The target is mannonate dehydratase.

Target sequence: MLGSLEGMKRLIETVPSEVNGLNFCQGTVAEMGVDVIAAIRYFGSRGKIHHVHFRNVKGFIPRFDESFIDDGDVDMLEAMRAYKEVGYTGTIMPDHTPRVAGDGPGVQRGIAFALGYIKALMRAVDASEE

Starting binder sequence: SNHDYHYILFNVEMIVQLDKKNSLIFETRVFYDKNGDLFLDLDVLFRGKVKDVYIKLDLSLSDDEIMDIVIDTVLEQYAYYSEIVKNQ

Computed backbone of the complex, before any changes:
Amino acid sequence: MLGSLEGMKRLIETVPSEVNGLNFCQGTVAEMGVDVIAAIRYFGSRGKIHHVHFRNVKGFIPRFDESFIDDGDVDMLEAMRAYKEVGYTGTIMPDHTPRVAGDGPGVQRGIAFALGYIKALMRAVDASEE
Amino acid sequence: SNHDYHYILFNVEMIVQLDKKNSLIFETRVFYDKNGDLFLDLDVLFRGKVKDVYIKLDLSLSDDEIMDIVIDTVLEQYAYYSEIVKNQ
Repeated sequence: MLGSLEGMKRLIETVPSEVNGLNFCQGTVAEMGVDVIAAIRYFGSRGKIHHVHFRNVKGFIPRFDESFIDDGDVDMLEAMRAYKEVGYTGTIMPDHTPRVAGDGPGVQRGIAFALGYIKALMRAVDASEE
Repeated sequence: SNHDYHYILFNVEMIVQLDKKNSLIFETRVFYDKNGDLFLDLDVLFRGKVKDVYIKLDLSLSDDEIMDIVIDTVLEQYAYYSEIVKNQ
């Protein structure tokens, strides 16, 4: 399967070893049918994640839809735990999210919800380690 | 780039450092368009400019053959920009 963890490994590991890393989009990885948590652990433990787009989706190729951050197929708590476990300290941001009622073109309410959700997950993961 | 991405099989974005001041961003997509034709679309971002390498792929290719083409195309672009930076 072209869209697979092995396909990703092959591309990234064949390019010179000084590759700084992925712009790692959870949504795109899930849309390809790749196990997101496994990908975080593999690439993150090797220092290959440069930036994280923390979004959710339902389904995968050939049929998928963007979902609200709390209502998709990616286990977002486990994903956040995985980033912590591999020592990722870079940016985690919701680059794309569905509109909520009353949103304008900037998707301000959707983004605010997503940011709140991310902050809660970060706190939950930090608390479980103490 | 802005193509008719009807059915995306592969989509990976990576940052590749050329030296301490220069990097490339590769956005690599393999997709079928609405007509069922298969393409590799490689966007290369360098110094704020986007170059679109766009290749129609033979439908008879295996996944491994497609990935060979993807990798060869990425390495060609890497070599090209590495040479540009080296000569500056």

All structures and binding outcomes here are computed predictions, with no measured affinities behind them.

The first variant, Y7R/F10D, scores far below the starting design. Both sites lie on the binder's first strand, where Y7 rests against target I61 and P62, and F10 against target L2, G7 and L11. With charged residues in their place, the complex can no longer be modelled reliably. Losing aromatic cover over nonpolar surface is a likely cause, though the two effects cannot be separated.

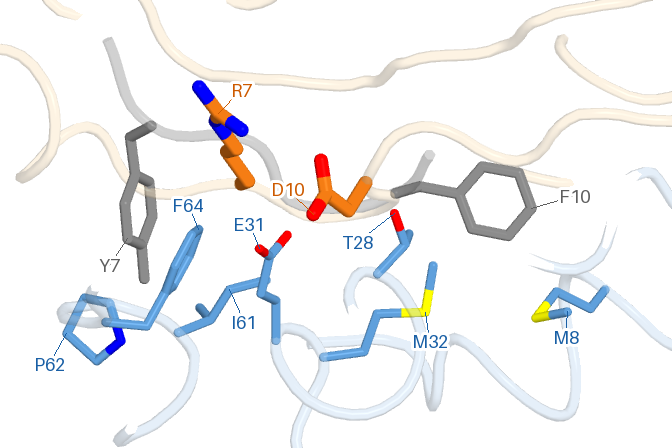
Binder mutations Y7R and F10D near target M8, M32, I61 and P62, with old side chains in gray, new ones in orange and target residues in blue. Only one of the repeated predictions is pictured each time, with dashes for its possible hydrogen bonds; the text follows the consensus of the predictions, so the two can differ.

F10Y is predicted to weaken binding. The tyrosine keeps the contacts with target L2 and G7 and adds a hydrogen bond to the G7 backbone, but no longer reaches target L11. Binder M14 gains contact with target V15, while binder D63 loses its hydrogen bond to the backbone of target M1. The hydroxyl's new bond apparently does not repay the disturbance of a nonpolar site.

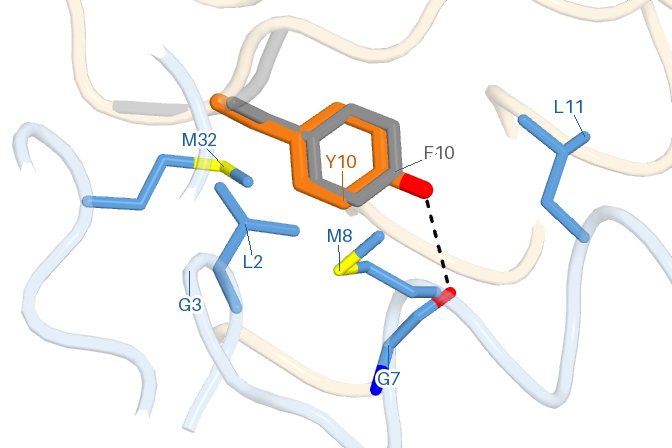
Binder F10Y with target L2, G7 and L11.

The calculation strongly disfavors F10E/D63E. D63, on the binder's helix, originally contacts target M1 and L2 and hydrogen-bonds to their backbone. The variant has no dependable binding arrangement from which to read new contacts. A carboxylate is probably a poor substitute for the F10 ring, although the longer side chain at 63 may contribute.

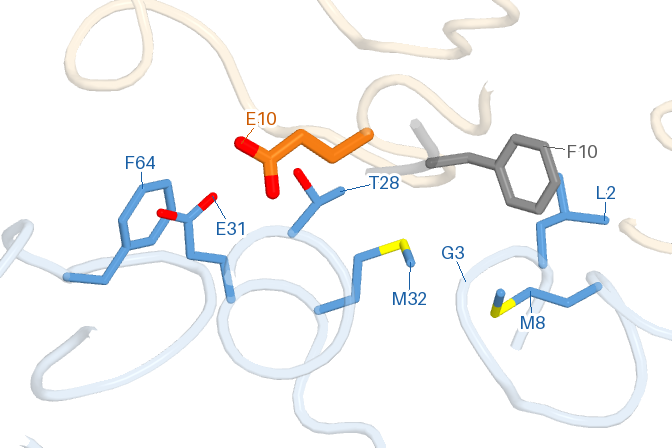
Binder F10E near target L2, M8 and M32.

N11R is inferior by the score. Arginine at this first-strand position touches target T28, as asparagine does, and finds no new partner for its charge. Backbone hydrogen bonds are lost between binder L9 and target G3 and between binder D63 and target M1, suggesting that the larger residue unsettles the fit around the target's N-terminus.

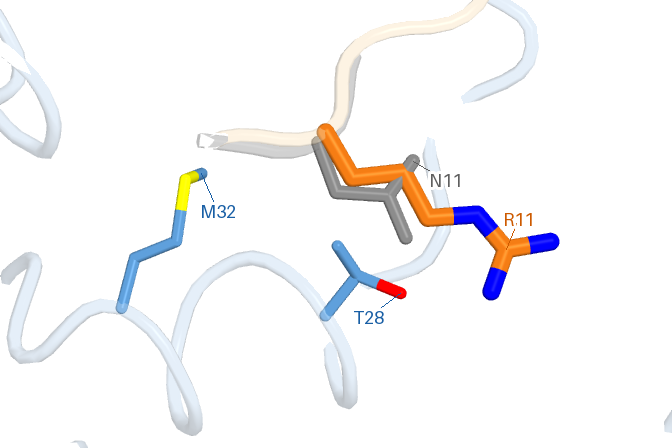
Binder N11R with target T28 and M32.

I71L is predicted to stabilize the complex and becomes the running best. Both residues lie against R10, L11 and T14 on a target helix, and binder D63 loses its packing with target L2, so the contacts do not explain the gain. Leucine generally suits a helix better than β-branched isoleucine, which may matter at this position in the binder's helix.

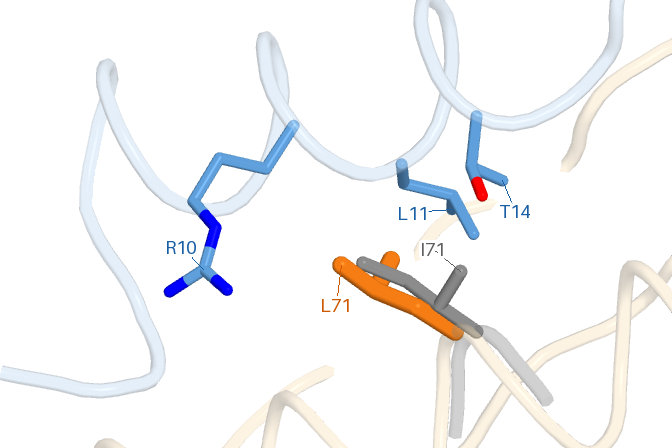
Binder I71L with target R10, L11 and T14.

Q17E scores about level with the running best and is not retained. Glutamate at this end of the first strand preserves the contact with target V19 and adds a backbone hydrogen bond with target S17. Binder D63 regains target L2, while the bond from binder L9 to target G3 disappears. These changes may offset one another, and the added charge finds no salt bridge.

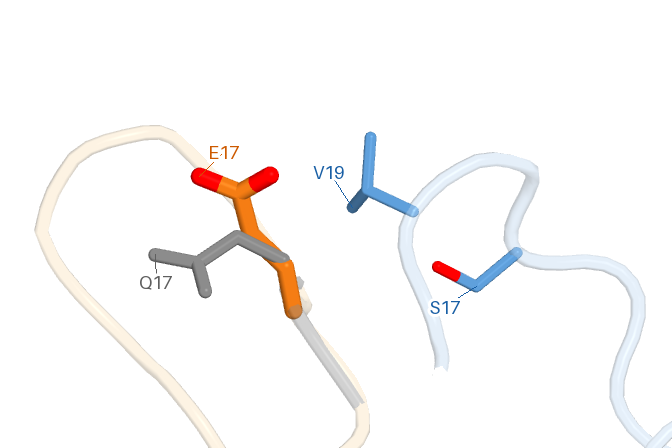
Binder Q17E with target S17 and V19.

V30L/V70F is predicted to destabilize the complex. On the binder's second strand, L30 keeps valine's contact with target L2. On the helix, F70 presses against target L11, which V70 only grazes. However, binder L9 loses both its contact with target L2 and its backbone bond to target G3. The combined bulk may crowd this region.

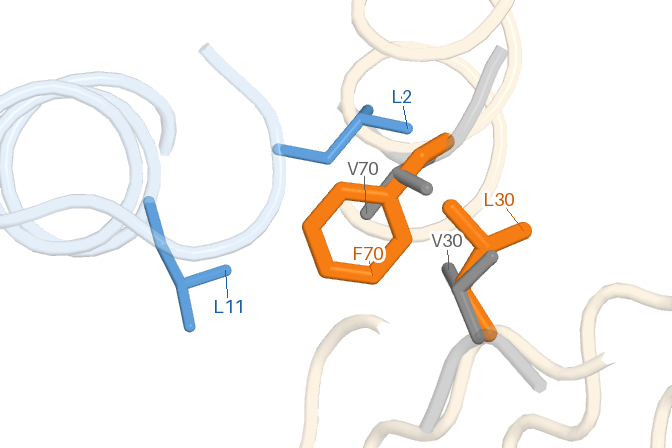
Binder V30L and V70F with target L2 and L11.

Q17M/Y78K falls far below the running best by the score. M17 retains target V19 and adds a backbone hydrogen bond with target N20. In the binder's helix, Y78 covers target V15 and P16, whereas K78 reaches only V15. Binder L75 gains target T14 and V15, but the bond from binder L9 to target G3 is lost. Replacing a ring with a flexible, charged chain beside a nonpolar loop is a plausible cost, though Q17M may share in it.

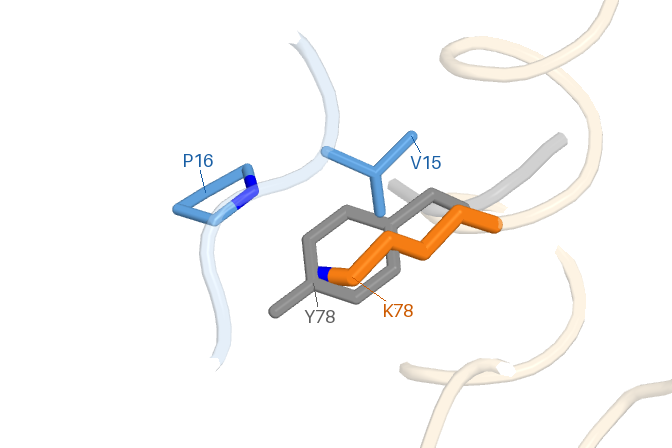
Binder Y78K with target V15 and P16.

Y7G/L71I is disfavored by the calculation. Glycine makes no lasting target contact, giving up the tyrosine's hold on target I61 and P62. The restored isoleucine touches target R10 and T14 but here misses L11. Because this reverses a mutation already favored on its own, the decline does not show how much Y7 itself contributes.

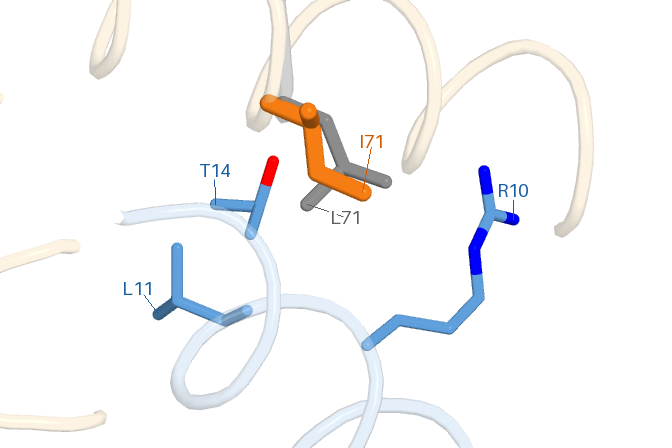
Binder L71I with target R10, L11 and T14.

F10N/D63V is predicted to weaken binding greatly. It removes both the ring that meets target L2, G7 and L11 and the carboxylate that can bond to the backbone of target M1, and the binder's placement becomes uncertain. Even an uncharged polar residue may be unsuitable at 10, although D63V confounds that reading.

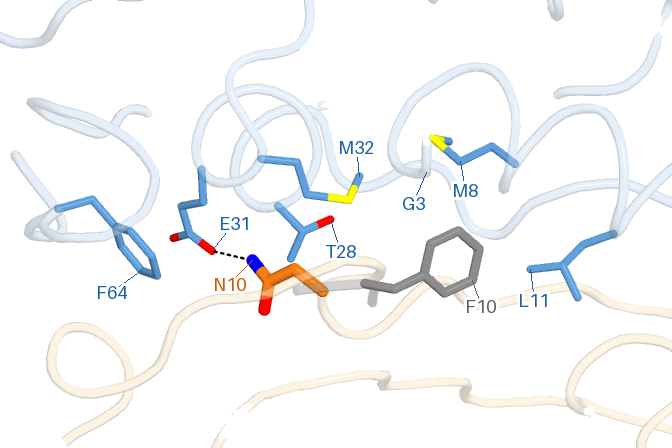
Binder F10N near target M8, L11 and M32.

E13Y scores far below the running best. E13, in the binder's first strand, pairs backbone to backbone with target N23, lies against it and forms a further hydrogen bond to it. Tyrosine preserves the pairing and the packing but loses the additional bond. Binder M67 also shifts from target L2 toward M1 and L11. The site appears to prefer a well-placed polar group to a large ring.

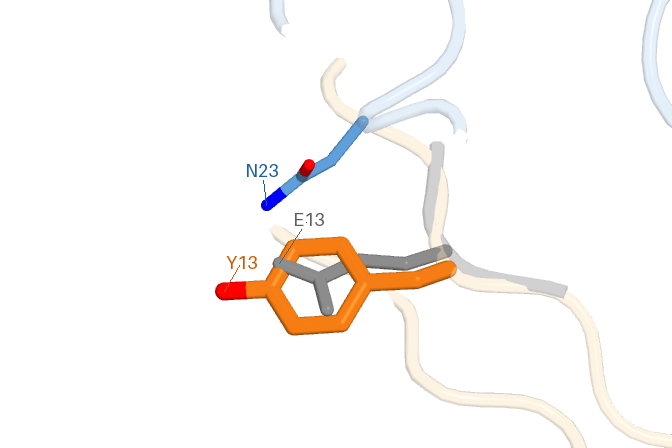
Binder E13Y with target N23.

E13S/I15M is superior by the score and becomes the running best. Serine keeps both the backbone pairing and the additional hydrogen bond with target N23, though it no longer packs there. M15, on the same strand, keeps the backbone bond to target G21 but gives up isoleucine's contact with N23. Binder D63 regains target L2. These contacts offer no clear reason for the gain, and neither mutation is tested alone.

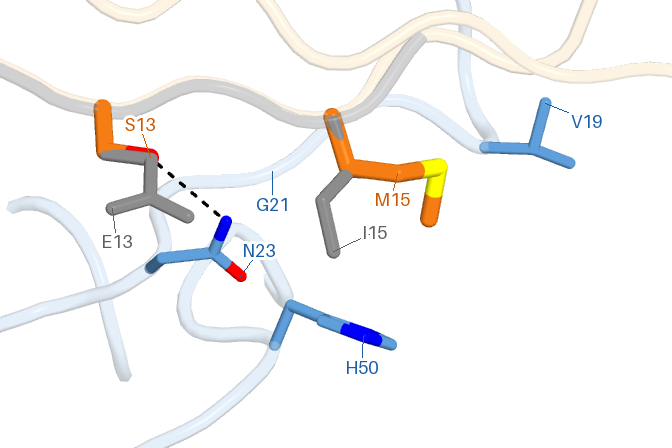
Binder E13S and I15M with target G21, N23 and H50.

I25Q/T28I, both on the binder's second strand, is predicted to destabilize the complex. Q25 remains as peripheral to target N23 as isoleucine is. I28 makes firm contact with target L11, which threonine only brushes, and binder L75 gains target T14. Against this, binder L9 loses its backbone bond to target G3, so the added packing may come at the expense of the neighboring fit.

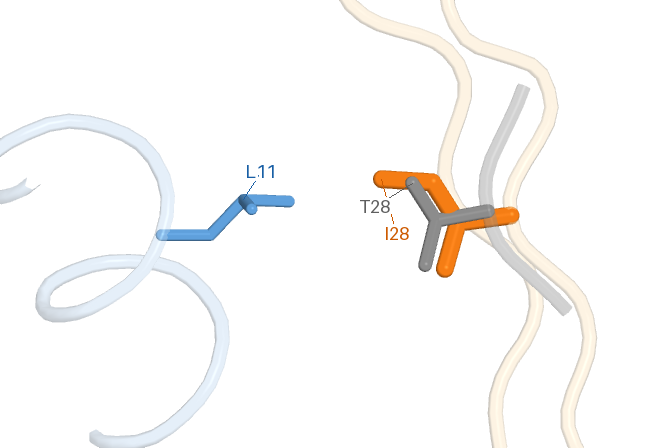
Binder T28I with target L11.

I25R/Y78L is strongly disfavored by the calculation. R25 stays at the margin of target N23. Y78 rests on target V15 in the running best, whereas L78 makes only glancing contact with V15 and P16. Binder M67 moves from target L2 to L11, and binder L9 loses its bond to target G3. Together with the Y78K result, this suggests that the ring's reach matters, although both replacements come with a second mutation.

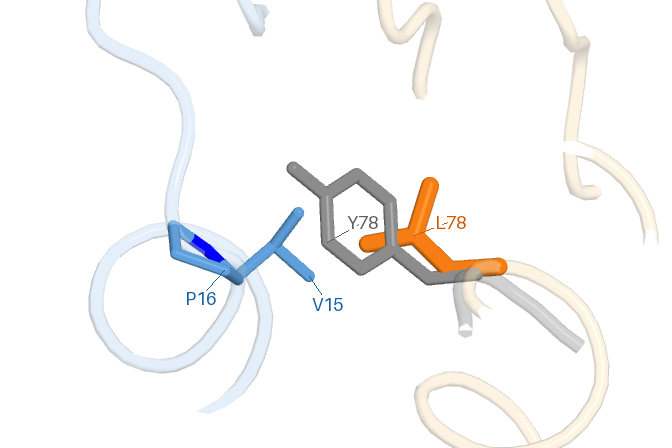
Binder Y78L with target V15 and P16.

T28I alone is inferior to the running best by the score. Isoleucine again engages target L11 more fully than threonine, and binder L75 again gains target T14. Binder V74 loses its contact with L11, and binder L9 its bond to target G3. T28I is therefore unfavorable even without I25Q, perhaps because it competes for a target side chain that other binder residues already surround.

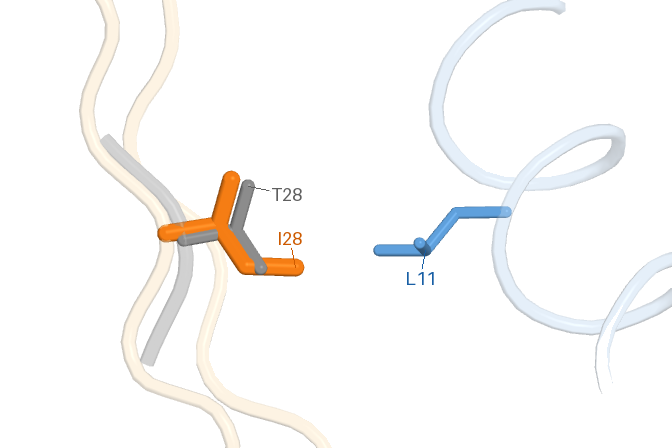
Binder T28I with target L11.

S13E/Q17P is predicted to strengthen binding and is carried forward as the running best. The restored glutamate keeps the hydrogen bonds with target N23 and recovers the packing that serine lacks. P17 contacts target V19, as glutamine does. Proline may usefully restrict the backbone at the end of the first strand, but the gain could come from either mutation or both.

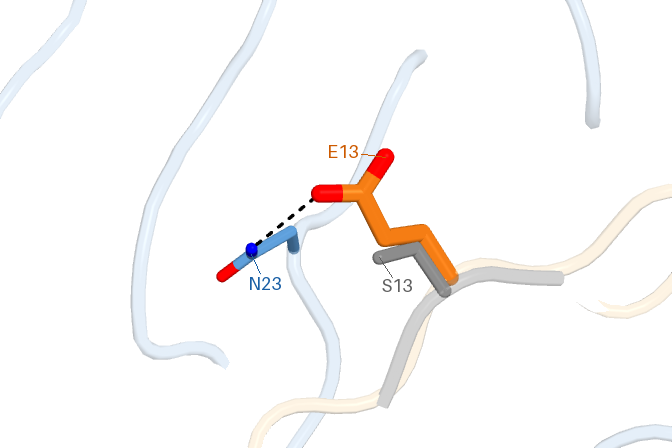
Binder S13E with target N23.

P17D/V74A is predicted to destabilize the complex substantially. D17 keeps target V19 and adds a backbone hydrogen bond with target S17. On the helix, A74 only skims target L11 and V15, where valine sits firmly against L11. Binder L9 gains target L2 and binder M14 gains target N20 and L22, but binder V12 loses target M32 and binder M15 loses target H50. A gap beside L11 and the loss of proline's rigidity are both possible causes.

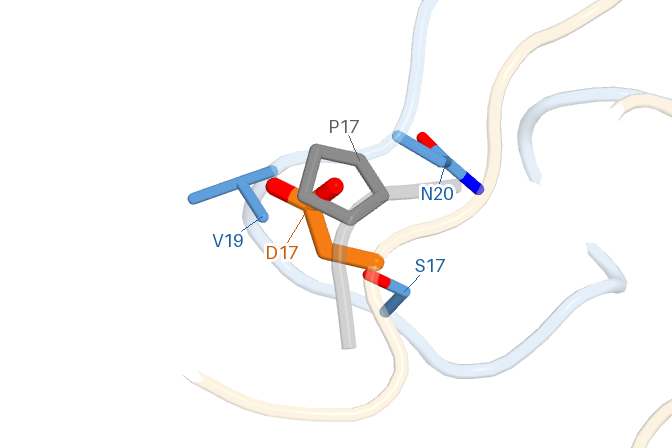
Binder P17D with target S17, V19 and N20.

L9A/M67N scores below the running best. A9 loses the backbone bond to target G3 and only lightly meets G3 and I61. In the helix, M67 lies against target G7 and R10, whereas N67 contacts target M1 and L2 instead. Target L2 exchanges binder V30, D63 and I66 for V70 and L71. Shortening the two nonpolar side chains appears to let the target's N-terminus settle in a less favorable position.

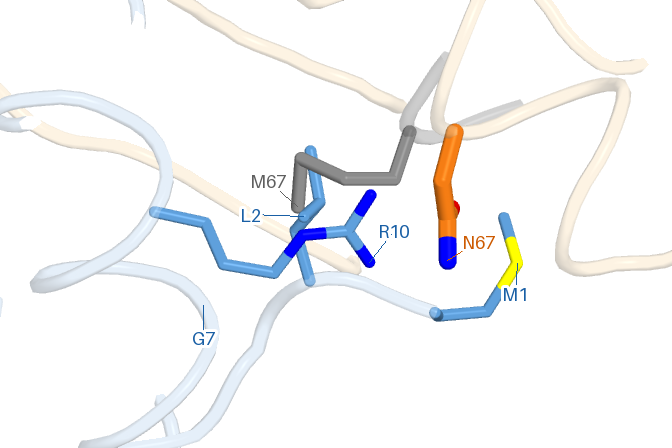
Binder M67N with target M1, L2, G7 and R10.

The best design overall is the S13E/Q17P variant. It differs from the start by I15M/Q17P/I71L, with position 13 back at its original glutamate. It scores far above the starting design, and its interface is predicted with confidence.

Final binder sequence: SNHDYHYILFNVEMMVPLDKKNSLIFETRVFYDKNGDLFLDLDVLFRGKVKDVYIKLDLSLSDDEIMDIVLDTVLEQYAYYSEIVKNQ

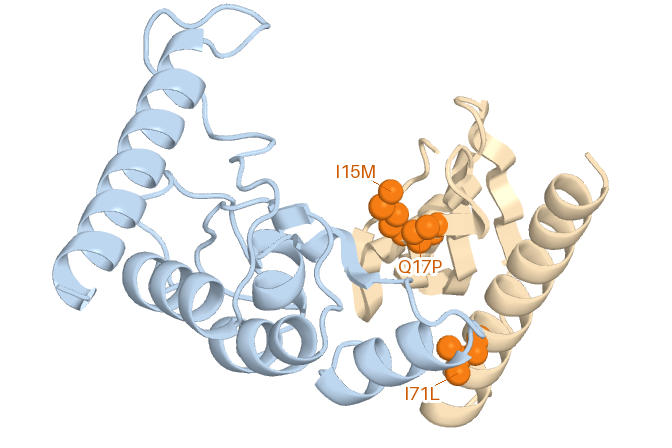
The whole final complex, with the target in pale blue, the binder in pale orange and side chains that differ from the start as orange spheres.

For this target, the predictions favor a binder strand held by backbone hydrogen bonds from positions 9, 13 and 15 to target G3, N23 and G21. Position 13 suits a side chain that can also hydrogen-bond to N23, such as glutamate or serine. The best design has methionine at 15 against target H50 and proline at 17 against target V19, though neither is tested alone.

The favored packing is largely nonpolar and centers on target L2 and L11. It uses binder F10, V12 and M14 from the first strand, V30 from the second, and I66, L71 and V74 from the helix, with leucine preferred to isoleucine at 71. Binder M67 covers target G7 and R10, while the rings of binder Y7 and Y78 cover target I61/P62 and V15/P16, respectively. Binder D63 bonds to the backbone of target M1, and binder D68 forms a salt bridge with target R10.

The calculations argue against added polarity at binder position 10, arginine at 11, tyrosine at 13 and isoleucine at 28. With less certainty, because the mutations come in pairs, they also disfavor enlarging 30 and 70 together, shortening 9, 67 or 74, and removing the ring at 7 or 78. An extra hydrogen bond or nonpolar contact does not reliably improve predicted binding, particularly when existing contacts are displaced.